Biochemist: The target is acyl-coenzyme A thioesterase 13 from Pentapetalae: MEDDIPQKARKLLEGLSKGLGHELEAVTLEGMQVELAQKGLIRCNFVIPKHLSDQDGNWQAGAIAVLVDNVGAAAIFSSFGHLKASVAFDISYYSTAKIQEEVEIEAKVAGHKGKLASVVVKIKKKDSGEMIAMGKQWMTSVNVPQLSRL

The starting minibinder, our initial reference, is: MSRRLERFLNAFLDFVLGVERYLERKFSEEELERILLYLARLFGVRVRSREEARELVREAMRRR

The predicted pose of the binder on its target:
């Protein structure tokens, strides 16, 4: 049962589609491939589609933010097997990426103390390793056995 | 309006319009308010109420 927690996190990311953010999240995450799912570590590959790019062909900042939020939450889930509420969220944008470029999204639990956990999400161009964005968030850990609105 | 808020509203508008075009459907005003509140939190933009969110949605949509 516990050895299935990373697989449940993978399935949550693959099946995201409910609530107000459900359609927005589903469109944003569509086509994302979960390359690795381990306790406290999620790594995904993503090819930037045209519908998530601005008129200059750059990947939209809003789409990046939604990815950071969801992949980060999945990494927290992969460690604890349950939902958490964000208490702090920050994203730094370093560079842009274009339509059809492949990116790597890696979320890693950075630490925890009691019910609080932190996660860092790094997004890089897969071919060069260039940093596109980095998200940091602290989330409160609660023992709720049912799914959150991931 | 502040520079940060203006950039946020433009990002919100571009993102929502792209998603609507892809899904071939329009979000209701209520859906847009919830999306705006969600994205504002991710961008560090403070929105104090649903009424403020509604006003910001309408402002963003006028920028089309």
């Amino acid at each position: 049962m516990e050895d299935d927690i990373p697989q449940k996190a993978r399935k949550l990311l693959e099946g995201l589609s409910k609530g107000l953010g459900h359609e927005l999240e589903a469109v944003t995450l569509e086509g994302m491939q979960v390359e690795l799912a381990q306790k406290g570590l999620i790594r995904c590959n993503f090819v930037i589609p045209k519908h998530l790019s601005d008129q200059d062909g750059n990947w939209q900042a809003g789409a990046i933010a939604v990815l950071v939020d969801n992949v980060g939450a999945a990494a927290i889930f992969s460690s604890f097997g349950h939902l958490k509420a964000s208490v702090a969220f920050d994203i730094s944008y370093y560079s842009t990426a274009k339509i059809q470029e492949e990116v790597e999204i890696e979320a890693k639990v950075a630490g925890h103390k009691g019910k609080l956990a932190s996660v860092v999400v790094k997004i890089k161009k897969k071919d060069s390793g260039e940093m596109i964005a980095m998200g940091k968030q602290w989330m409160t850990s609660v023992n709720v056995p049912q799914l959150s609105r991931l | 309006m502040s520079r940060r808020l203006e950039r946020f509203l433009n990002a919100f508008l571009d993102f929502v319009l792209g998603v609507e075009r892809y899904l071939e459907r329009k979000f209701s005003e209520e859906e847009l308010e919830r999306i705006l509140l969600y994205l504002a939190r991710l961008f560090g933009v403070r929105v104090r109420s649903r009424e403020e969110a509604r006003e910001l949605v309408r402002e963003a949509m006028r920028r089309r």

All structures and outcomes here are computed predictions, not measurements.

In the binder's first helix, Val19 and Tyr22 touch target Val27, and Tyr22 also meets target His51 and hydrogen-bonds to Glu30. Arg34, in the binder's second helix, grazes target Leu20. How does Val19Pro/Tyr22Phe/Arg34Met change binding?

Structural biologist: It sharply erodes predicted binding, leaving no reliable pose. Proline probably disrupts the helix, and phenylalanine lacks the hydroxyl for that hydrogen bond.

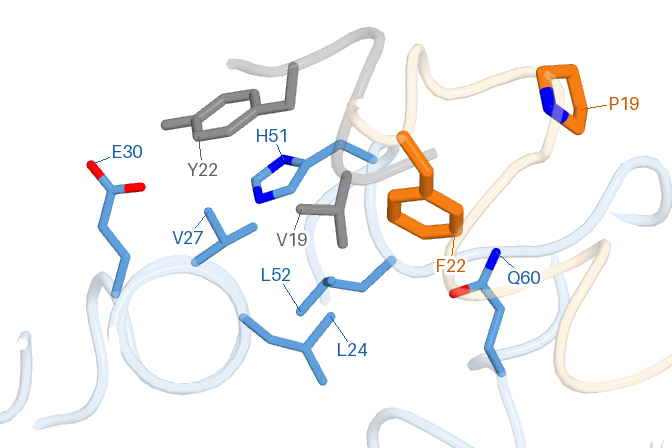
Tyr22Phe and Val19Pro are overlaid on the reference pose, old side chains gray and new orange, with target Val27, Glu30 and His51 in blue. Throughout, dashed lines are the polar contacts of just the one model drawn; some don't hold up in repeat predictions, and the text doesn't count them.

Biochemist: Binder Phe15 nestles against target Leu24, Gly62, Ala63 and Val66, while Arg25 in the binder's loop forms a salt bridge with target Glu23. How would you categorise Phe15Met/Arg25Leu?

Structural biologist: Strongly affinity-reducing in the prediction, with no dependable placement. Leucine cannot keep the salt bridge, and flexible methionine may fit the hydrophobic patch less snugly.

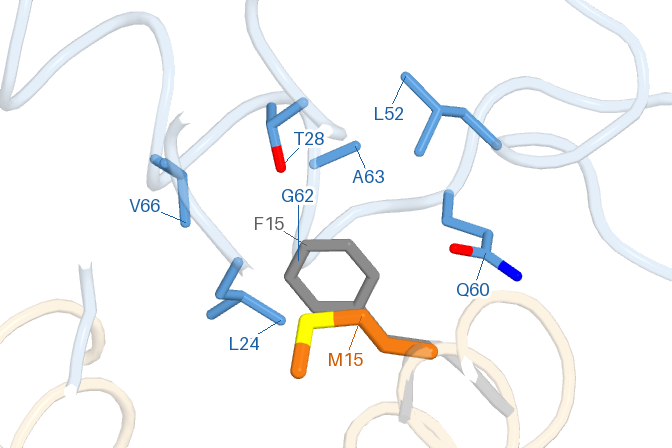
Phe15Met is overlaid on the reference pose near target Leu24, Gly62 and Val66.

Biochemist: Binder Gly18 brushes target His51, and Val19 touches target Val27. Tyr38, in the binder's second helix, contacts target Leu24 and Val66 and hydrogen-bonds to Asp69. Is Gly18Asn/Val19Trp/Tyr38Leu an improvement?

Structural biologist: No, a large predicted regression, without a trustworthy pose. Leucine cannot supply tyrosine's hydrogen bond, and tryptophan may crowd the interface.

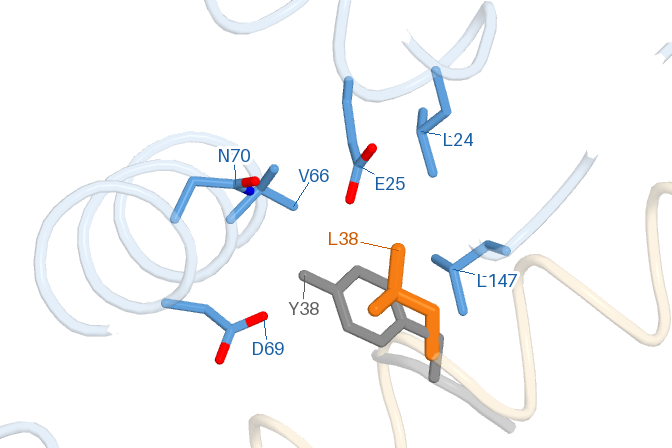
Tyr38Leu appears with target Leu24, Val66 and Asp69.

Biochemist: Binder Tyr22 meets target Val27, Glu30 and His51, while Leu42 rests against target Ala65, Val66, Asp69 and Phe89. Weaker or stronger with Tyr22Asn/Leu42Gly?

Structural biologist: Much weaker, as modelled, and the mutant finds no clear position. Both changes remove packing surface, and glycine may also loosen the second helix.

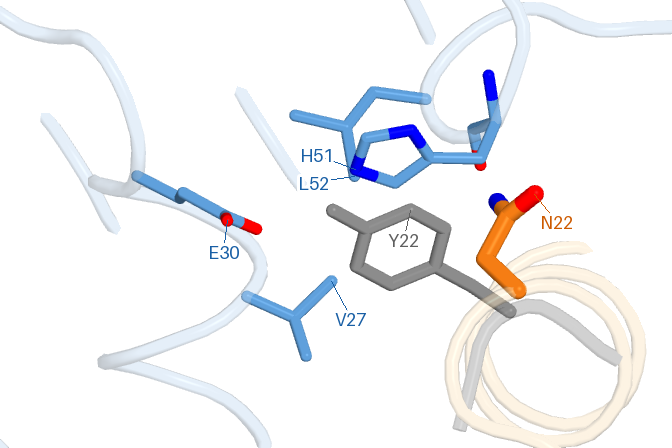
Tyr22Asn is overlaid on the reference pose near target Val27, Glu30 and His51.

Biochemist: Binder Arg34 skims target Leu20, while Tyr38 and Leu42 both contact target Val66 and Asp69. Does Arg34Gly/Tyr38Pro/Leu42Ile weaken binding?

Structural biologist: Yes, predicted binding falls steeply, and no convincing complex emerges. Glycine and proline probably destabilise the helix carrying those contacts.

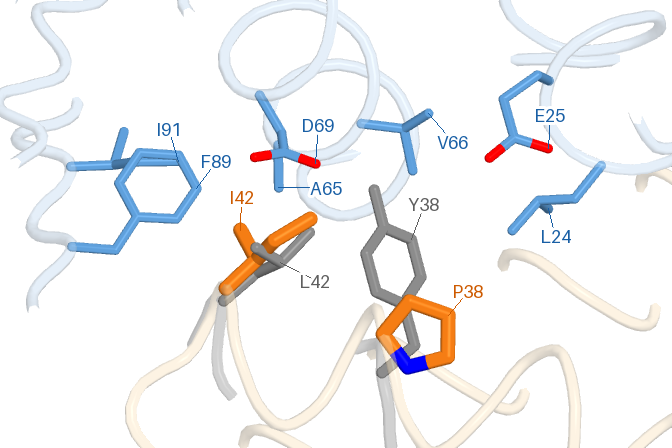
Leu42Ile and Tyr38Pro appear with target Val66, Asp69 and Phe89.

Biochemist: Binder Tyr22 and Tyr38 hydrogen-bond to target Glu30 and Asp69, respectively. What does Tyr22Phe/Tyr38Met do to binding?

Structural biologist: It is expected to erode it badly, and the pose is uncertain. Both replacements can still pack but lack hydroxyls, suggesting that at least one of those bonds matters.

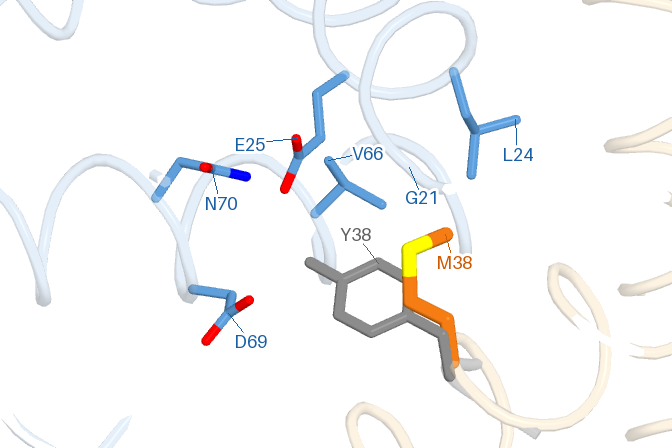
Tyr38Met is overlaid on the reference pose near target Leu24, Val66 and Asp69.

Biochemist: Binder Phe15 covers the patch around target Leu24, and Tyr22 lies against target Val27, Glu30 and His51. Which category fits Phe15His/Tyr22Ser?

Structural biologist: Severely affinity-reducing, by prediction, with no settled pose. Histidine is probably too polar for that patch, and serine too short to stand in for tyrosine.

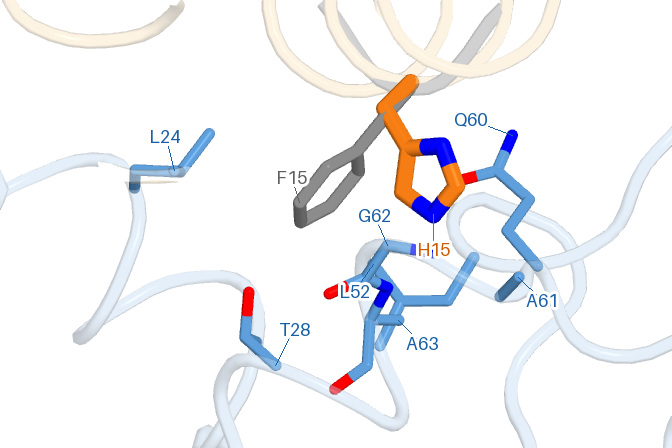
Phe15His is overlaid on the reference pose near target Leu24, Gly62 and Ala63.

Biochemist: Leu23 in the binder's first helix touches target Glu23 and Val27, while Leu37 in its second has no steady target contact. Does Leu23Lys/Leu37Val improve binding?

Structural biologist: Yes, a predicted improvement, and this mutant becomes the reference. Lys23 still touches target Val27, Val37 makes no steady contact, and binder Glu31 no longer sits close to target Glu23. Reduced repulsion between those acids may explain the gain, though neither change is tested alone.

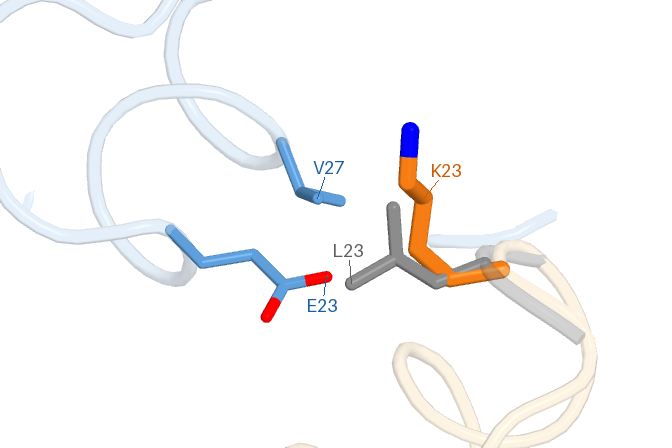
Leu23Lys appears with target Glu23 and Val27.

Biochemist: Binder Lys23 touches target Val27, Tyr38 hydrogen-bonds to target Asp69, and Phe43 covers target Ala61 and Gly62. Is Lys23Glu/Tyr38Phe/Phe43Glu weaker or stronger?

Structural biologist: Far weaker in the prediction, with no credible placement. Likely costs include repulsion from target Glu23, the missing hydroxyl and a charge on a nonpolar surface.

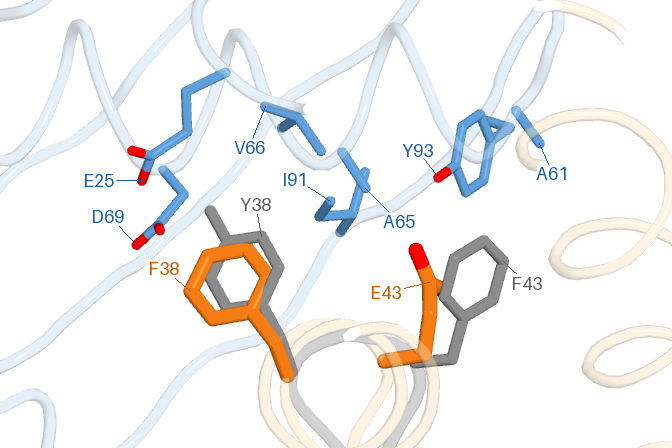
Tyr38Phe and Phe43Glu are overlaid on the reference pose near target Ala61, Ala65 and Asp69.

Biochemist: Binder Phe15 and Leu42 meet target Val66 and its surroundings from separate helices. Does Phe15Glu/Leu42Gly weaken binding?

Structural biologist: Yes, drastically, as modelled, and the binder cannot be placed reliably. Adding a charge and deleting a side chain probably spoil the hydrophobic packing.

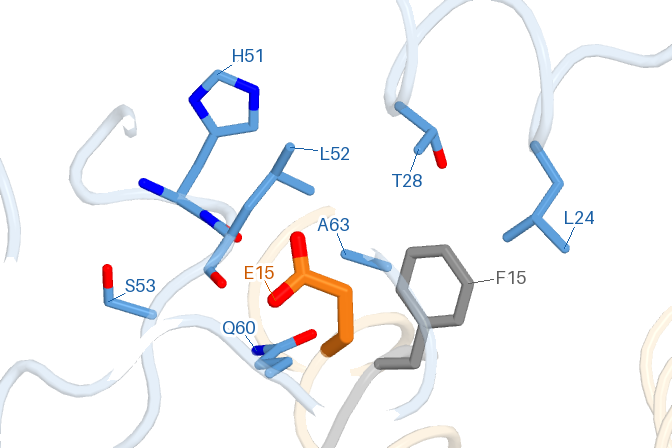
Phe15Glu is overlaid on the reference pose near target Leu24, Gln60 and Ala63.

Biochemist: Binder Asp14 makes a backbone hydrogen bond to target Gln60, Val19 touches target Val27, and loop residue Phe27 just reaches target Glu23. How does Asp14Glu/Val19Ile/Phe27Tyr affect binding?

Structural biologist: It boosts predicted binding and becomes the reference. Tyr27 hydrogen-bonds to target Glu23, which binder Lys23 now touches too. Ile19 and Glu14 keep the earlier contacts, although Glu14 approaches the like-charged target Asp54. The new hydrogen bond plausibly helps, but its share cannot be separated.

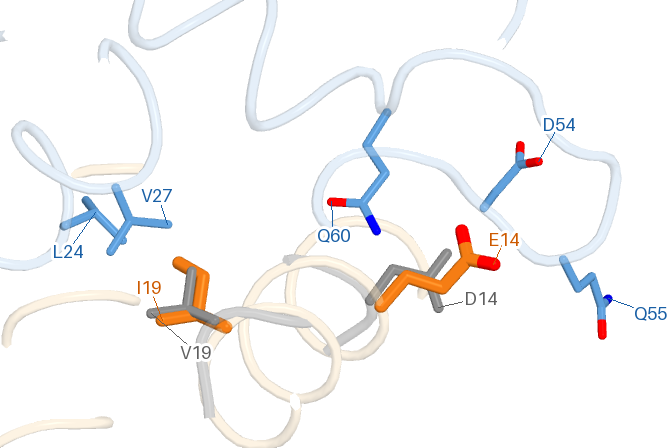
Asp14Glu and Val19Ile appear with target Val27, Asp54 and Gln60.

Biochemist: Binder Phe15 sits against target Leu24 and Val66, and Leu42 against target Ala65 and Phe89. How do you classify Phe15Thr/Leu42Asn?

Structural biologist: As heavily affinity-reducing in the prediction, with the pose unresolved. These more polar side chains probably cover the hydrophobic surface poorly.

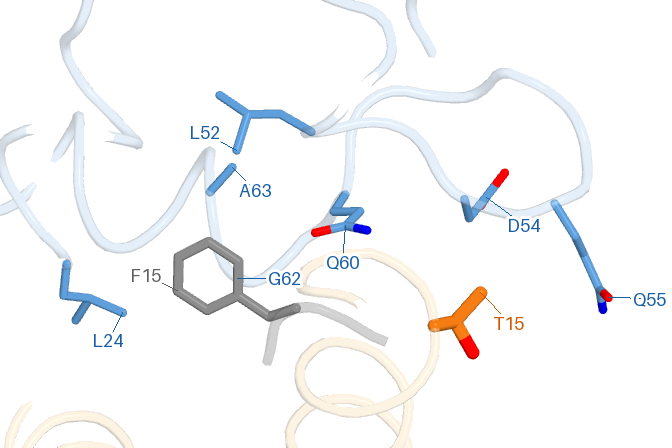
Phe15Thr is overlaid on the reference pose near target Leu24, Gln60 and Gly62.

Biochemist: Binder Tyr22 and Tyr38 still bond to target Glu30 and Asp69, and Lys23 contacts target Glu23 and Val27. Is Tyr22Gln/Lys23Leu/Tyr38Arg an improvement?

Structural biologist: No, a major computed regression. Gln22 retains only target His51, Leu23 has no steady contact, and binder Arg41 loses a hydrogen bond to target Ser86. Arg38 still touches target Leu24 but trades Asp69 for a salt bridge with Glu25, which apparently cannot repay the losses.

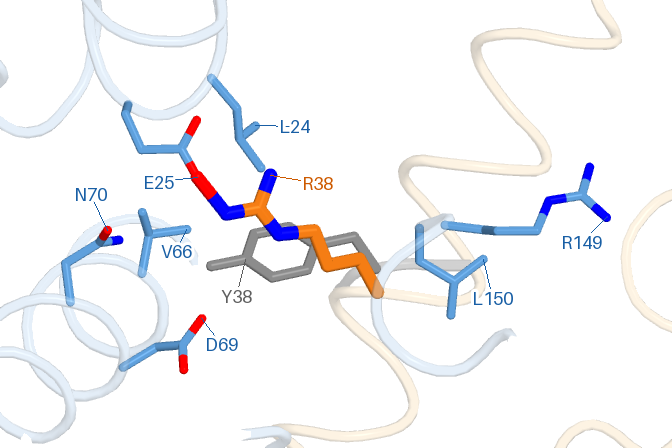
Tyr38Arg appears with target Leu24, Glu25 and Asp69.

Biochemist: Binder Phe15 contacts target Leu24, Gly62, Ala63 and Val66, and Tyr38 contacts target Leu24 and Asp69. Weaker or stronger with Phe15Tyr/Tyr38Phe?

Structural biologist: Predicted to be much weaker, and the pose shifts. Tyr15 hydrogen-bonds to target Thr28 but leaves Val66, Phe38 touches only target Val66, and Lys23 loses target Glu23. Moving a hydroxyl between these sites may pull the binder out of alignment.

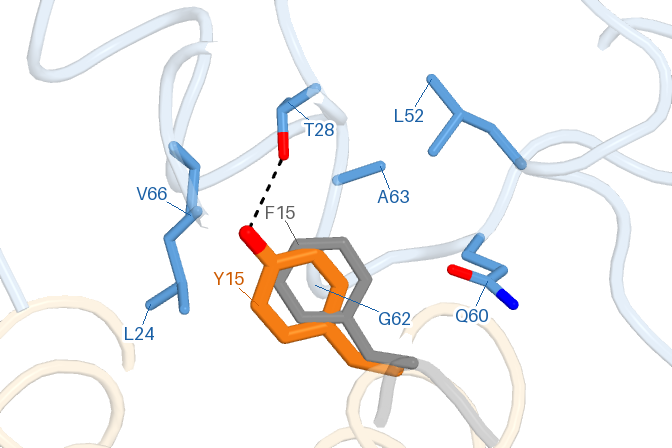
Phe15Tyr appears with target Leu24, Thr28 and Gly62.

Biochemist: Binder Phe15 occupies that same patch around target Leu24, and Gly18 scarcely meets target His51. Does Phe15Leu/Gly18Ser weaken binding?

Structural biologist: No, it strengthens predicted binding and becomes the reference. Leu15 contacts target Leu24, Thr28 and Gly62, and Ile19 gains target Leu24. Target Gln60 exchanges its backbone hydrogen bond with binder Glu14 for one with Leu15, and also bonds to Ser18. Compact leucine and polar serine may together seat the helix better.

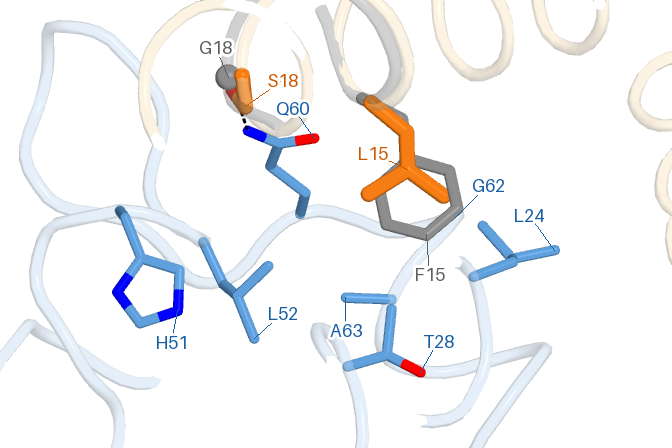
Phe15Leu and Gly18Ser appear with target Leu24, Thr28 and Gln60.

Biochemist: Binder Ser18 bonds to target Gln60, and Leu42 contacts target Ala65, Val66, Asp69 and Phe89. What does Ser18His/Leu42Ile do to binding?

Structural biologist: It greatly erodes modelled binding. His18 leaves target Gln60 for His51 and the Ser53 backbone, while Ile42 trades target Val66 for Ile91. Binder Leu15 loses target Thr28, and Arg41 loses its salt bridge to target Asp69 and its bond to Ser86. The new shapes seem to disturb neighbouring contacts.

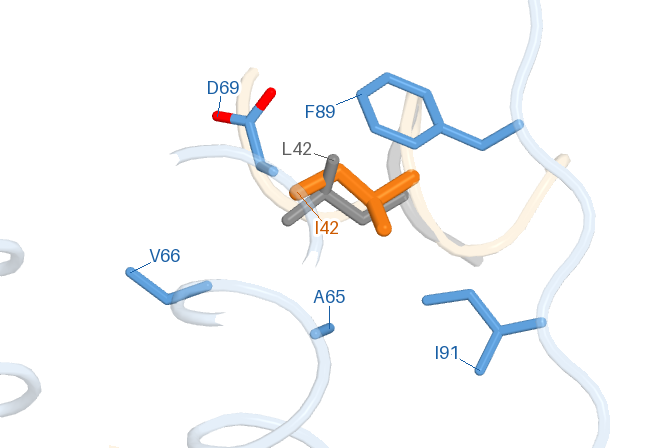
Leu42Ile appears with target Ala65, Phe89 and Ile91.

Biochemist: Binder Tyr38, Arg41 and Leu42 converge on target Asp69, through a hydrogen bond, a salt bridge and packing, respectively. How would you categorise Tyr38Phe/Arg41Asn/Leu42Trp?

Structural biologist: Affinity-reducing, by prediction, so the reference stays. Trp42 hydrogen-bonds to target Asp69 and reaches further, to residues including Ile91, Lys136 and Gln137. Phe38 packs without its hydrogen bond, Asn41 touches only target Phe89, and Leu15 loses target Thr28. The extra packing probably fails to offset the lost polar contacts.

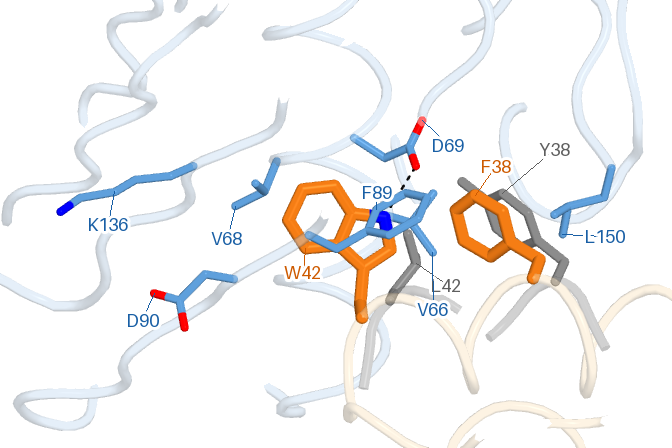
Leu42Trp and Tyr38Phe appear with target Asp69, Phe89 and Lys136.

Biochemist: Which design is best overall?

Structural biologist: The one combining Leu23Lys/Leu37Val, Asp14Glu/Val19Ile/Phe27Tyr and Phe15Leu/Gly18Ser. It has a confidently modelled interface and is predicted to bind far better than the start: MSRRLERFLNAFLELVLSIERYKERKYSEEELERILVYLARLFGVRVRSREEARELVREAMRRR

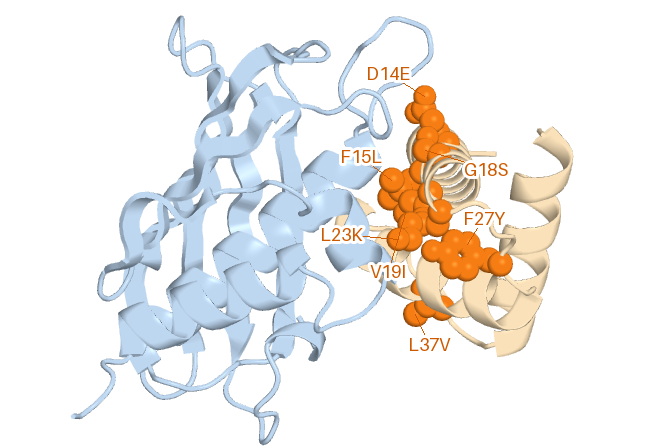
The final complex shows the target in pale blue and the binder in pale orange, with side chains that differ from the start as orange spheres.

Biochemist: What does this target want from a binder?

Structural biologist: The predictions favor hydrophobic packing bordered by well-placed polar groups, although grouped changes make each preference an inference. On the binder's first helix, they favor Leu15 and Ile19 against target Leu24, small polar Ser18 for target Gln60, and Tyr22 for target Glu30. Around the binder's loop, Lys23, Arg25 and Tyr27 offer positive charge and hydrogen bonding to target Glu23. On its second helix, Tyr38 and Arg41 engage target Asp69, while nonpolar Leu42 and Phe43 cover the surface around target Ala65.

They disfavor proline or added glycine in the helices, replacing binder Tyr22 or Tyr38, an acid at binder position 23, and polar side chains at 15, 42 or 43. Even mutants that gain contacts fare worse when they give up the binder's established bonds to target Asp69.